The target is a flavin reductase family protein from Pyrodictiaceae.

Target sequence: MVYTRVAQENLYKLFHPRPVYIVAAGTPEKHSFMAIAWLSPLSEDPPRIMAAFGKESFTYQLIKEHGVFSVNILDVKEYEFIFKAGTVSGKDVDKEKLLGAKLVYTDTGAPRLEKPEPIAWVEAKVFKILDDVAEDVDLVIADILAAYAKPKLFNERYGWVLKEARIPLHVSGRVFTTISGFYMARG

Starting nanobody, numbered sequentially along the chain: QVQLVETGGGLVQPGGSLRLSCTASGFTFSDYWMNWVRQAPGKGLEWLSRISQSGKYTKYADSVKGRFTISRDNAKNTLYLQMNSLQPDDTAVYFCARDLFASSFDPGGLDSWGQGTQVTVSS

Predicted starting complex, target first:
Amino acid sequence: MVYTRVAQENLYKLFHPRPVYIVAAGTPEKHSFMAIAWLSPLSEDPPRIMAAFGKESFTYQLIKEHGVFSVNILDVKEYEFIFKAGTVSGKDVDKEKLLGAKLVYTDTGAPRLEKPEPIAWVEAKVFKILDDVAEDVDLVIADILAAYAKPKLFNERYGWVLKEARIPLHVSGRVFTTISGFYMARG
Amino acid sequence: QVQLVETGGGLVQPGGSLRLSCTASGFTFSDYWMNWVRQAPGKGLEWLSRISQSGKYTKYADSVKGRFTISRDNAKNTLYLQMNSLQPDDTAVYFCARDLFASSFDPGGLDSWGQGTQVTVSS
Repeated sequence: MVYTRVAQENLYKLFHPRPVYIVAAGTPEKHSFMAIAWLSPLSEDPPRIMAAFGKESFTYQLIKEHGVFSVNILDVKEYEFIFKAGTVSGKDVDKEKLLGAKLVYTDTGAPRLEKPEPIAWVEAKVFKILDDVAEDVDLVIADILAAYAKPKLFNERYGWVLKEARIPLHVSGRVFTTISGFYMARG
Repeated sequence: QVQLVETGGGLVQPGGSLRLSCTASGFTFSDYWMNWVRQAPGKGLEWLSRISQSGKYTKYADSVKGRFTISRDNAKNTLYLQMNSLQPDDTAVYFCARDLFASSFDPGGLDSWGQGTQVTVSS
């Protein structure tokens, strides 16, 4: 069996499944949240992430306006919420009411999820935006100001306790999965 | 309830032009990417074009690039497809569809479709 050429519209799917998170931004008066899968650690020193945001995303406009946002990590059991968060715009609707969510505000002033309850959340501050690298997205580089995780789910030495913390992975479309096993490399 | 209604199809001679319209209701039209797709007799679905929420970003299939133009009027909740230089192999039922696509998170797929409008290119 030889290789099949992948159509241009499907190229990005080769890089899924990916962890999927909820990003929240804005103020008590004007706020929103969204699902994001194109987010990665960038650097340990300083601690930074990089993320691709759709240029016309409402949550992204709030991130640009306020310069701060949160990243919220949920258990995969919340996959329906994650899907809806990623498919409903908060521009003209109250997403908290519509989706049964609750936001609270962090020390930076950015909202974070309280309901559904995250297994971890991160306070982020925009460091740099590259707006000329693609037609559809901007690349946001952000400082991690602080991060919090449930102590029984996140081990400071190993990271997520995968037996207990079911990190959501987005495959494509409506399909989510989580890690079901692991392998340990030997020297 | 999401509703999409295509109009503007009909019979046209080779080389001619048509403009299709798609009127949307039941959702906030300006929040979604929109698409045109067609199905020729006896063939599968062929994606043609998509347009971003504001109309600023567009993409076209190679088969129609340079001949077809997608646009939208968010104040009228209407999507358009201007089709120029039509040829017999453009004969198809044309559908508009709502796209759940959101850059950096792709929920995938066209989730809602219209009933379609027939375009026939024949001498």

All structures and binding outcomes here are computed predictions, and none comes from an experiment.

The first variant, D31N+A102P, leaves predicted binding about where it was. In the starting design, CDR1 Asp31 rests against target Ser89, close to the like charge of target Asp92, while CDR3 Ala102 only grazes target Gly86. Asparagine should remove that repulsion, but the pair shows no net benefit, and the variant cannot be placed reliably enough to say why. The starting design remains the incumbent.

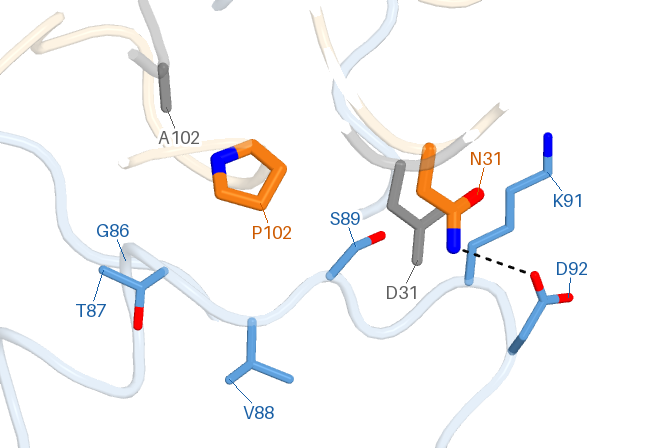
D31N+A102P near target Gly86, Ser89 and Asp92, with old side chains in gray, new ones in orange and target residues in blue. Dashes in these pictures mark polar contacts in a single prediction; the text counts only contacts that most of the models share.

S52H gives a poorer predicted binder and is dropped. Ser52, in CDR2, hydrogen bonds to target Glu56, which is also held by binder Gln53 and Ser54. The histidine's contacts are uncertain, but a plausible reading is that a small hydroxyl fits this cluster of hydrogen bonds more easily than an imidazole ring.

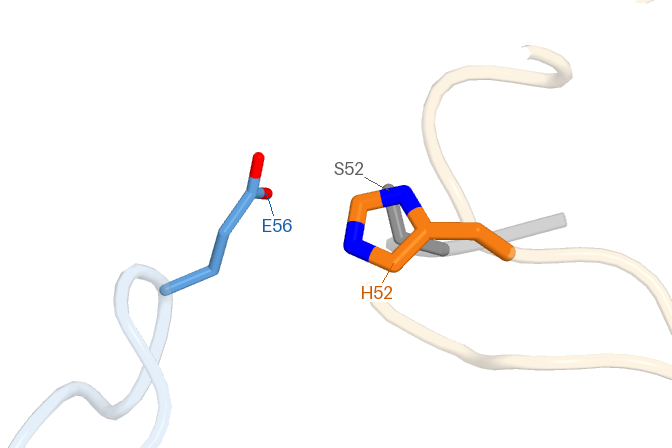
S52H beside target Glu56.

For Q53H+F101H+P107L, the predicted effect is negative. In the incumbent, Gln53 lies against target Glu56 and bonds to it through its backbone, Phe101 brushes target Asp136, and Pro107 sits on target Phe83 and Thr87. Losing the proline could loosen CDR3, but without a dependable model the blame cannot be assigned to any one replacement.

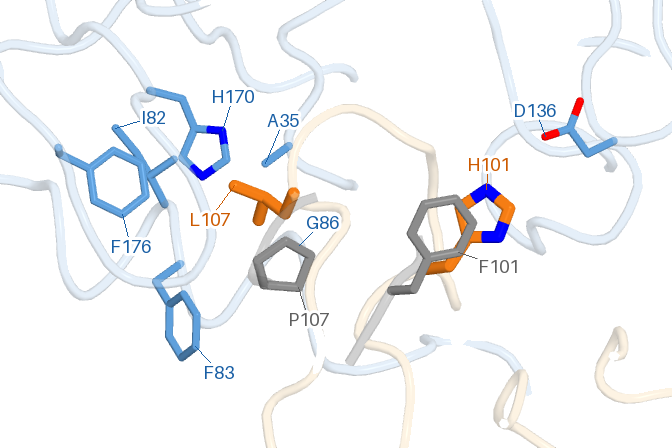
P107L and F101H, with target Phe83, Gly86, Asp136 and His170.

Y57E on its own also has a negative predicted effect. CDR2 Tyr57 lies across target Lys55 and Glu56. Glutamate might in principle pair with the lysine, but it gives up the ring's broad surface and brings a negative charge toward Glu56. Either cost could explain the result, though the new arrangement is unresolved.

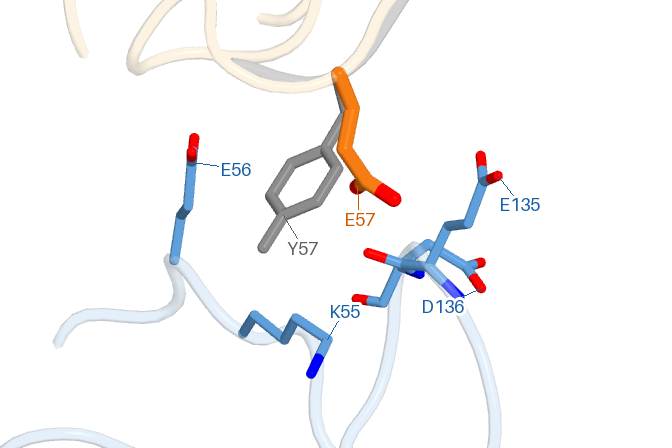
Y57E laid onto the earlier design's pose, near target Lys55 and Glu56.

D31N+Q53D is a poorer predicted binder than the incumbent, and its position on the target is uncertain. D31N has already appeared in a neutral pair, so suspicion leans toward Q53D, which puts an acid where the neutral Gln53 side chain touches target Glu56. That remains an inference, since Q53D is not tested alone.

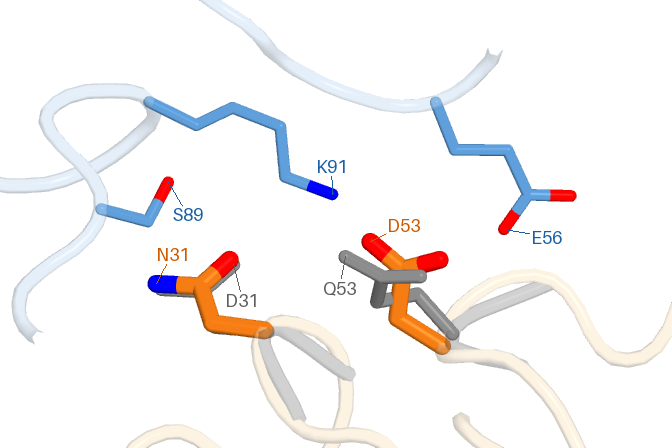
D31N+Q53D laid onto the earlier design's pose, with target Glu56, Ser89 and Lys91.

With Y32L+S52R+S54G, the predicted effect is again negative. Binder Tyr32 hydrogen bonds to the backbone of target Thr87, and binder Ser52 and Ser54 both bond to target Glu56. The variant removes all of these hydroxyls. Arginine looks like a natural partner for Glu56, but no trustworthy structure emerges to show such a salt bridge.

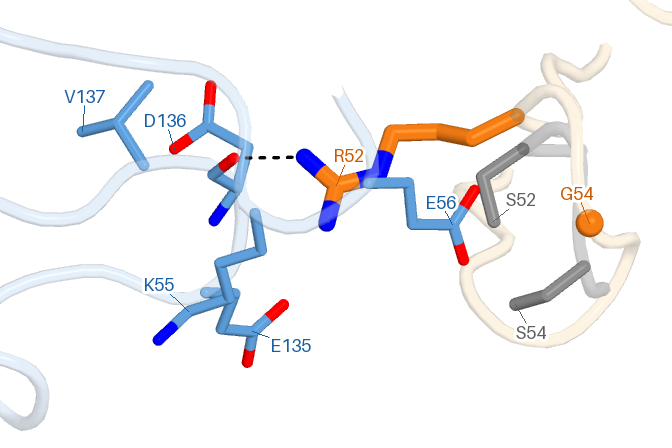
S52R and S54G, with target Lys55, Glu56 and Asp136.

S54R+A102L+G108F makes a poorer predicted binder, so the starting design still stands. Each replacement puts bulk on a small residue: Ser54 bonds to target Glu56, while Ala102 and Gly108 just reach target Gly86 and Gly173, respectively. Crowding or the lost serine hydroxyl may be responsible, but the modelling does not settle where the larger side chains go.

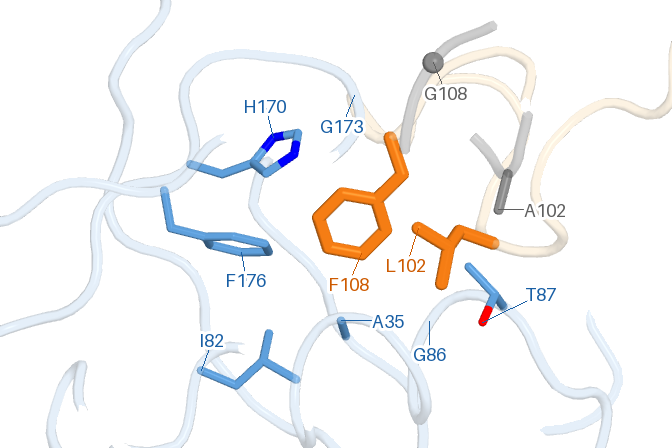
A102L and G108F, with target Gly86, Thr87, His170 and Gly173.

S103E+S104V is a far better predicted binder and becomes the incumbent. In CDR3, Ser103 only skims target Gly54, Asp136 and Val137. Glu103 instead packs against target Met34, hydrogen bonds to target Ser57 and to both the side chain and backbone of Thr59, and pairs backbone to backbone with target Gly86. A carboxylate on a long side chain seems well suited to reaching these hydrogen bond donors.

Position 104 actually loses contacts. The serine lies against target Ile36, Trp38 and Ala52 and bonds to the backbone there, whereas valine has only a glancing contact with Met34. The whole binder also shifts: Leu100 gains packing on target Phe83, Gly173 and Arg174, while Phe105 leaves target Phe176, Pro107 leaves Phe83, and Asp106 loses its backbone pairing with Gly173. The contacts point to Glu103 as the likelier source of the gain, although this variant does not separate the two replacements.

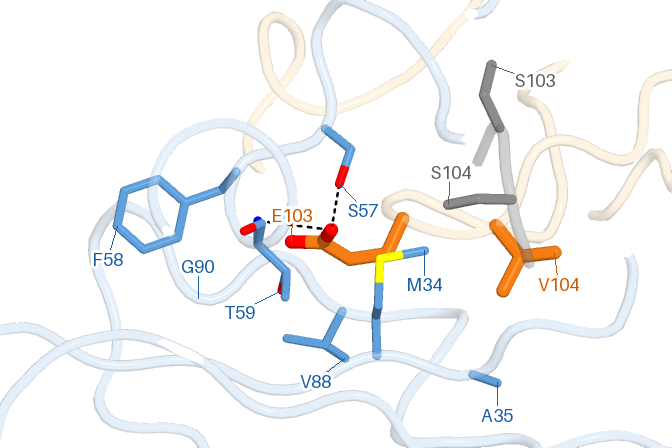
S103E+S104V, with the old binder laid onto the new pose, near target Met34, Ser57 and Thr59.

L100P+E103D+D106S has a strongly negative predicted effect against this new incumbent, and no clear binding mode is found. Proline removes the leucine side chain that covers target Phe83, and serine replaces an aspartate bonded to target Tyr12 and the Gly173 backbone. Asp103 keeps the glutamate's charge but is one methylene shorter, so it may fall short of target Ser57 and Thr59. Any of the three could contribute.

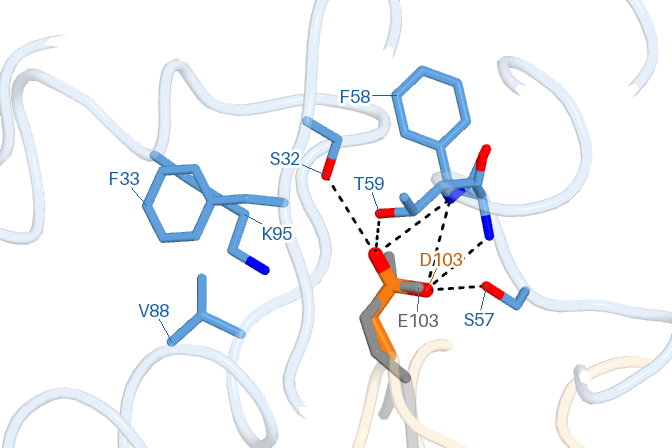
E103D among target Ser32, Ser57, Thr59 and Lys95.

G109D has a positive predicted effect and is carried forward. CDR3 Gly109 makes only a faint contact with target Tyr12, whereas Asp109 hydrogen bonds to the backbone of target Gly173. Because this is a single replacement, the credit is its own. The likely reason is that it adds a polar anchor where there was no side chain to offer one.

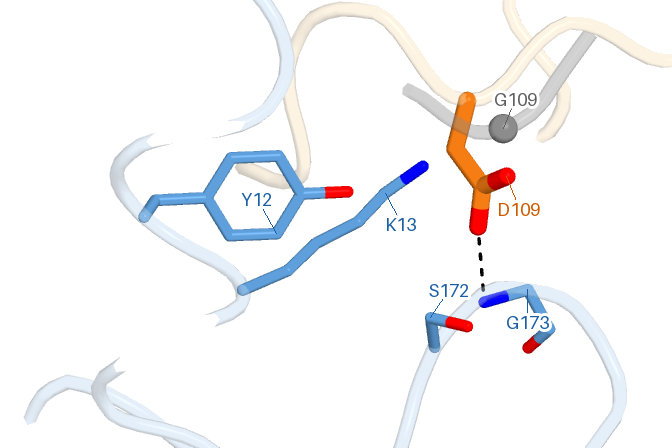
G109D near target Tyr12, Lys13, Ser172 and Gly173.

F101Y+E103Y is a far poorer predicted binder. In the incumbent, Phe101 nestles against target Phe83, Gly86, Thr87 and Gly173, and Glu103 keeps its bonds to target Ser57 and Thr59. The variant has no reliable placement. A bulky tyrosine probably cannot reproduce the carboxylate's network, though the added hydroxyl at 101 may also carry a cost.

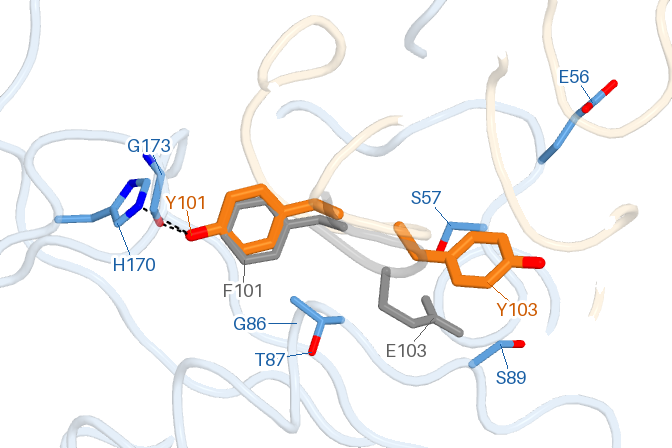
F101Y+E103Y, with target Ser57, Gly86, Thr87 and Gly173.

The predicted effect of S54Y+Y57E+D109S is strongly negative too. It removes the Ser54 hydroxyl that bonds to target Glu56, the Tyr57 ring over target Lys55 and Glu56, and the Asp109 carboxylate that bonds to target Gly173. The new contacts cannot be read, but the result agrees with the single replacements, which favor tyrosine over glutamate at 57 and aspartate over glycine at 109.

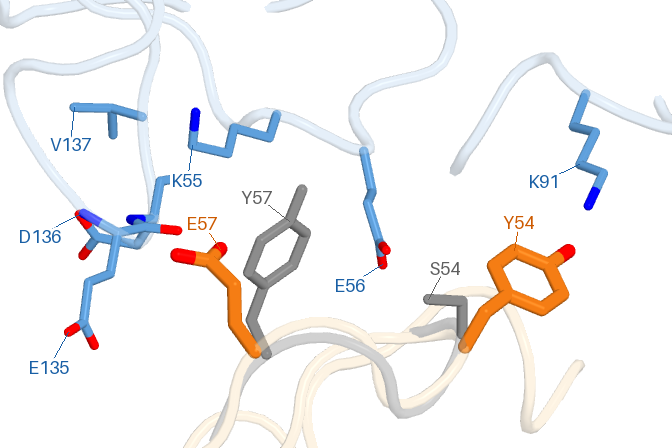
Y57E and S54Y laid onto the earlier design's pose, with target Lys55, Glu56 and Asp136.

F105W+G108P yields a poorer predicted binder. Binder Phe105 now rests on target Trp38, Asp136 and Val137, and tryptophan keeps those neighbors while adding target Gly54. Pro108 lightly touches target Tyr12, where glycine has no lasting contact. The contacts do not explain the loss, though strain from a larger ring or a stiffer backbone is possible.

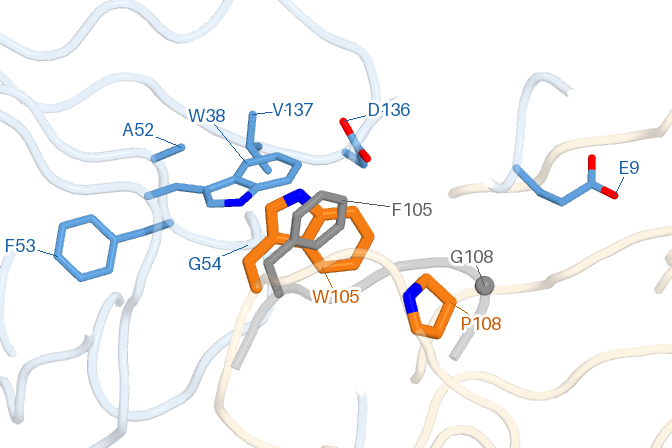
F105W+G108P, with target Trp38, Gly54, Asp136 and Val137.

K56S+L100F+G108D comes out as a far poorer predicted binder, with no well-defined complex. Binder Lys56 hardly meets target Glu56 and Gly108 has no stable partner, so only Leu100, against target Phe83, Gly173 and Arg174, has much direct contact to lose. Removing a positive charge near Glu56 or restricting the loop at 108 could matter as well.

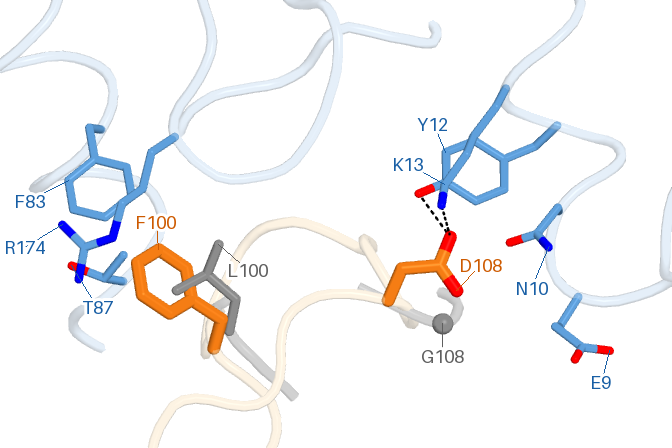
L100F and G108D, with target Glu9, Tyr12, Phe83 and Arg174.

D106P+D109E is essentially neutral for predicted binding and is not kept. Binder Asp106 touches target Tyr12 and His170 and bonds to the Gly173 backbone, while proline packs against target Tyr12 and Trp38 instead. Binder Glu109 still touches Gly173 but lacks the hydrogen bond that aspartate makes. New nonpolar packing may be offsetting the lost polar contacts.

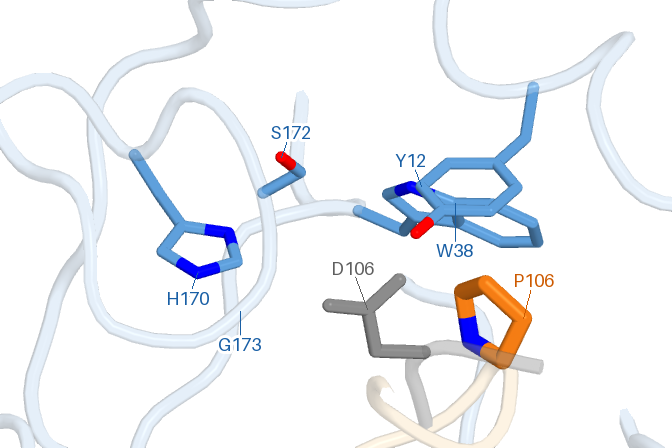
D106P near target Tyr12, Trp38, His170 and Gly173.

D31S+W33R likewise makes no appreciable predicted difference, and the incumbent stays. In CDR1, Ser31 turns a like-charge encounter with target Asp92 into a hydrogen bond. Binder Thr28 also comes against Asp92, and Glu103 gains a salt bridge to target Lys95. However, Trp33 no longer covers target Asp136, and arginine finds no steady partner despite its complementary charge. The gains and the loss may cancel.

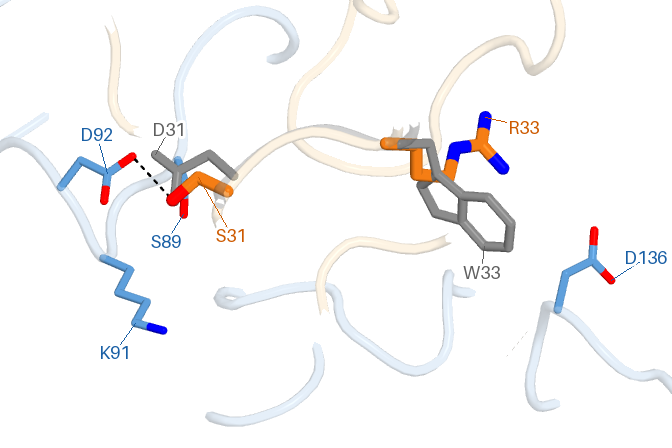
D31S+W33R, with target Ser89, Lys91, Asp92 and Asp136.

For Q53P+L100F+F101S, the predicted effect is strongly negative. Proline has no backbone NH, and position 53 loses its backbone hydrogen bond to target Glu56. Ser101 retains only a trace of the phenylalanine's packing, at target Gly86 and Thr87. Phe100 keeps the same neighbors as leucine, but the salt bridge from binder Asp111 to target Arg174 disappears. The damage is spread across CDR2 and CDR3, so no one replacement can be singled out.

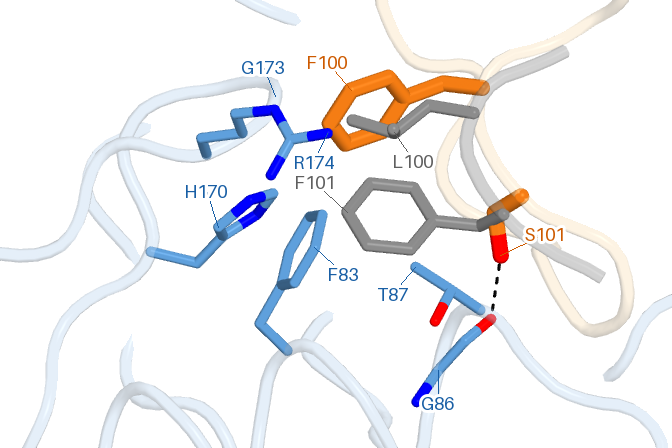
L100F and F101S, with target Phe83, Gly86, Thr87 and Arg174.

R50S+V104S+D106P is a better predicted binder and takes over as the incumbent. In CDR2, Ser50 gives up the arginine's salt bridge to target Asp136, but binder Lys59 now forms one instead. Back as serine, position 104 keeps the valine's packing on target Ala35 and Gly86 and adds a hydrogen bond to the Ala35 backbone. Pro106 loses the aspartate's bond to target Gly173 but settles among the rings of target Tyr12, His16, Trp38 and His170, a setting that generally suits proline. Binder Glu103 also gains a bond to target Ser32. The improvement belongs to the three replacements together.

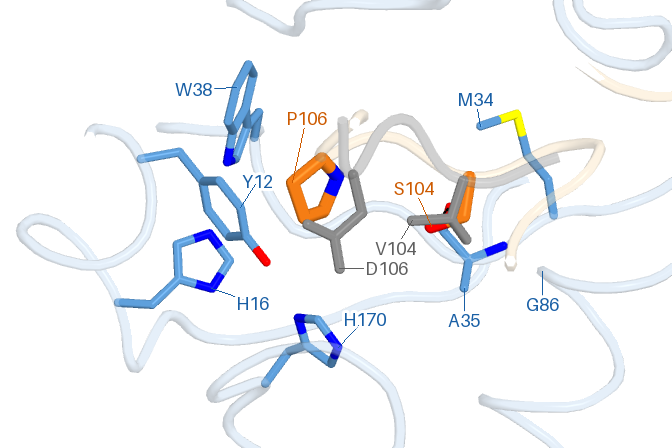
D106P and V104S, with target Tyr12, His16, Ala35, Trp38 and His170.

This last incumbent is the best design of the series and a far better predicted binder than the starting nanobody. It differs from the start by R50S+S103E+D106P+G109D, since position 104 has returned to serine.

Final sequence: QVQLVETGGGLVQPGGSLRLSCTASGFTFSDYWMNWVRQAPGKGLEWLSSISQSGKYTKYADSVKGRFTISRDNAKNTLYLQMNSLQPDDTAVYFCARDLFAESFPPGDLDSWGQGTQVTVSS

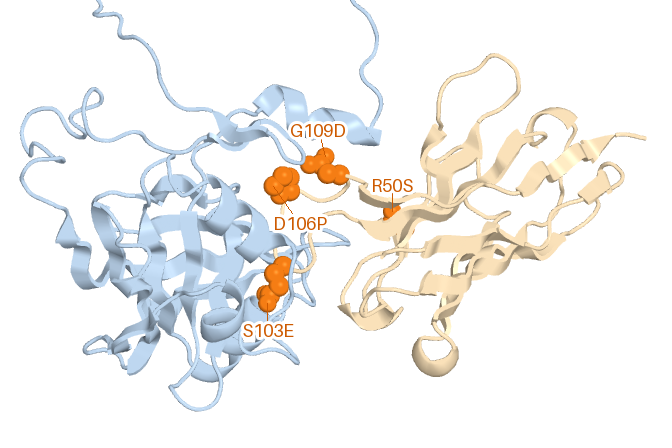
The whole final complex, with the target in pale blue, the binder in pale orange and the side chains that differ from the start as orange spheres.

For this target, the predictions favor an interface carried mainly by CDR3. At its center is a glutamate at binder position 103, which bonds to target Ser32, Ser57, Thr59 and nearby backbone and pairs with target Lys95. Around it they favor hydrophobic side chains: Leu100 and Phe101 on the patch around target Phe83, Phe105 against target Val137, and Pro106 among target Tyr12, Trp38 and the neighboring histidines. Short polar residues complete the loop, with Ser104 bonding to target Ala35, Asp109 to target Tyr12 and Gly173, and Asp111 pairing with target Arg174.

In CDR2, the models favor small hydroxyls at 52 and 54 and a free backbone NH at 53 to hold target Glu56, with Tyr57 packed alongside and Lys59 matching target Asp136. They disfavor acids at 53 or 57 and bulky residues at 52 or 54. Variants that shorten Glu103 or make it aromatic, replace Leu100 or Phe101, or put a side chain on Gly108 are all poorer predicted binders too. Apart from S52H and Y57E, these warnings come from combined replacements, so they are less certain for any one position.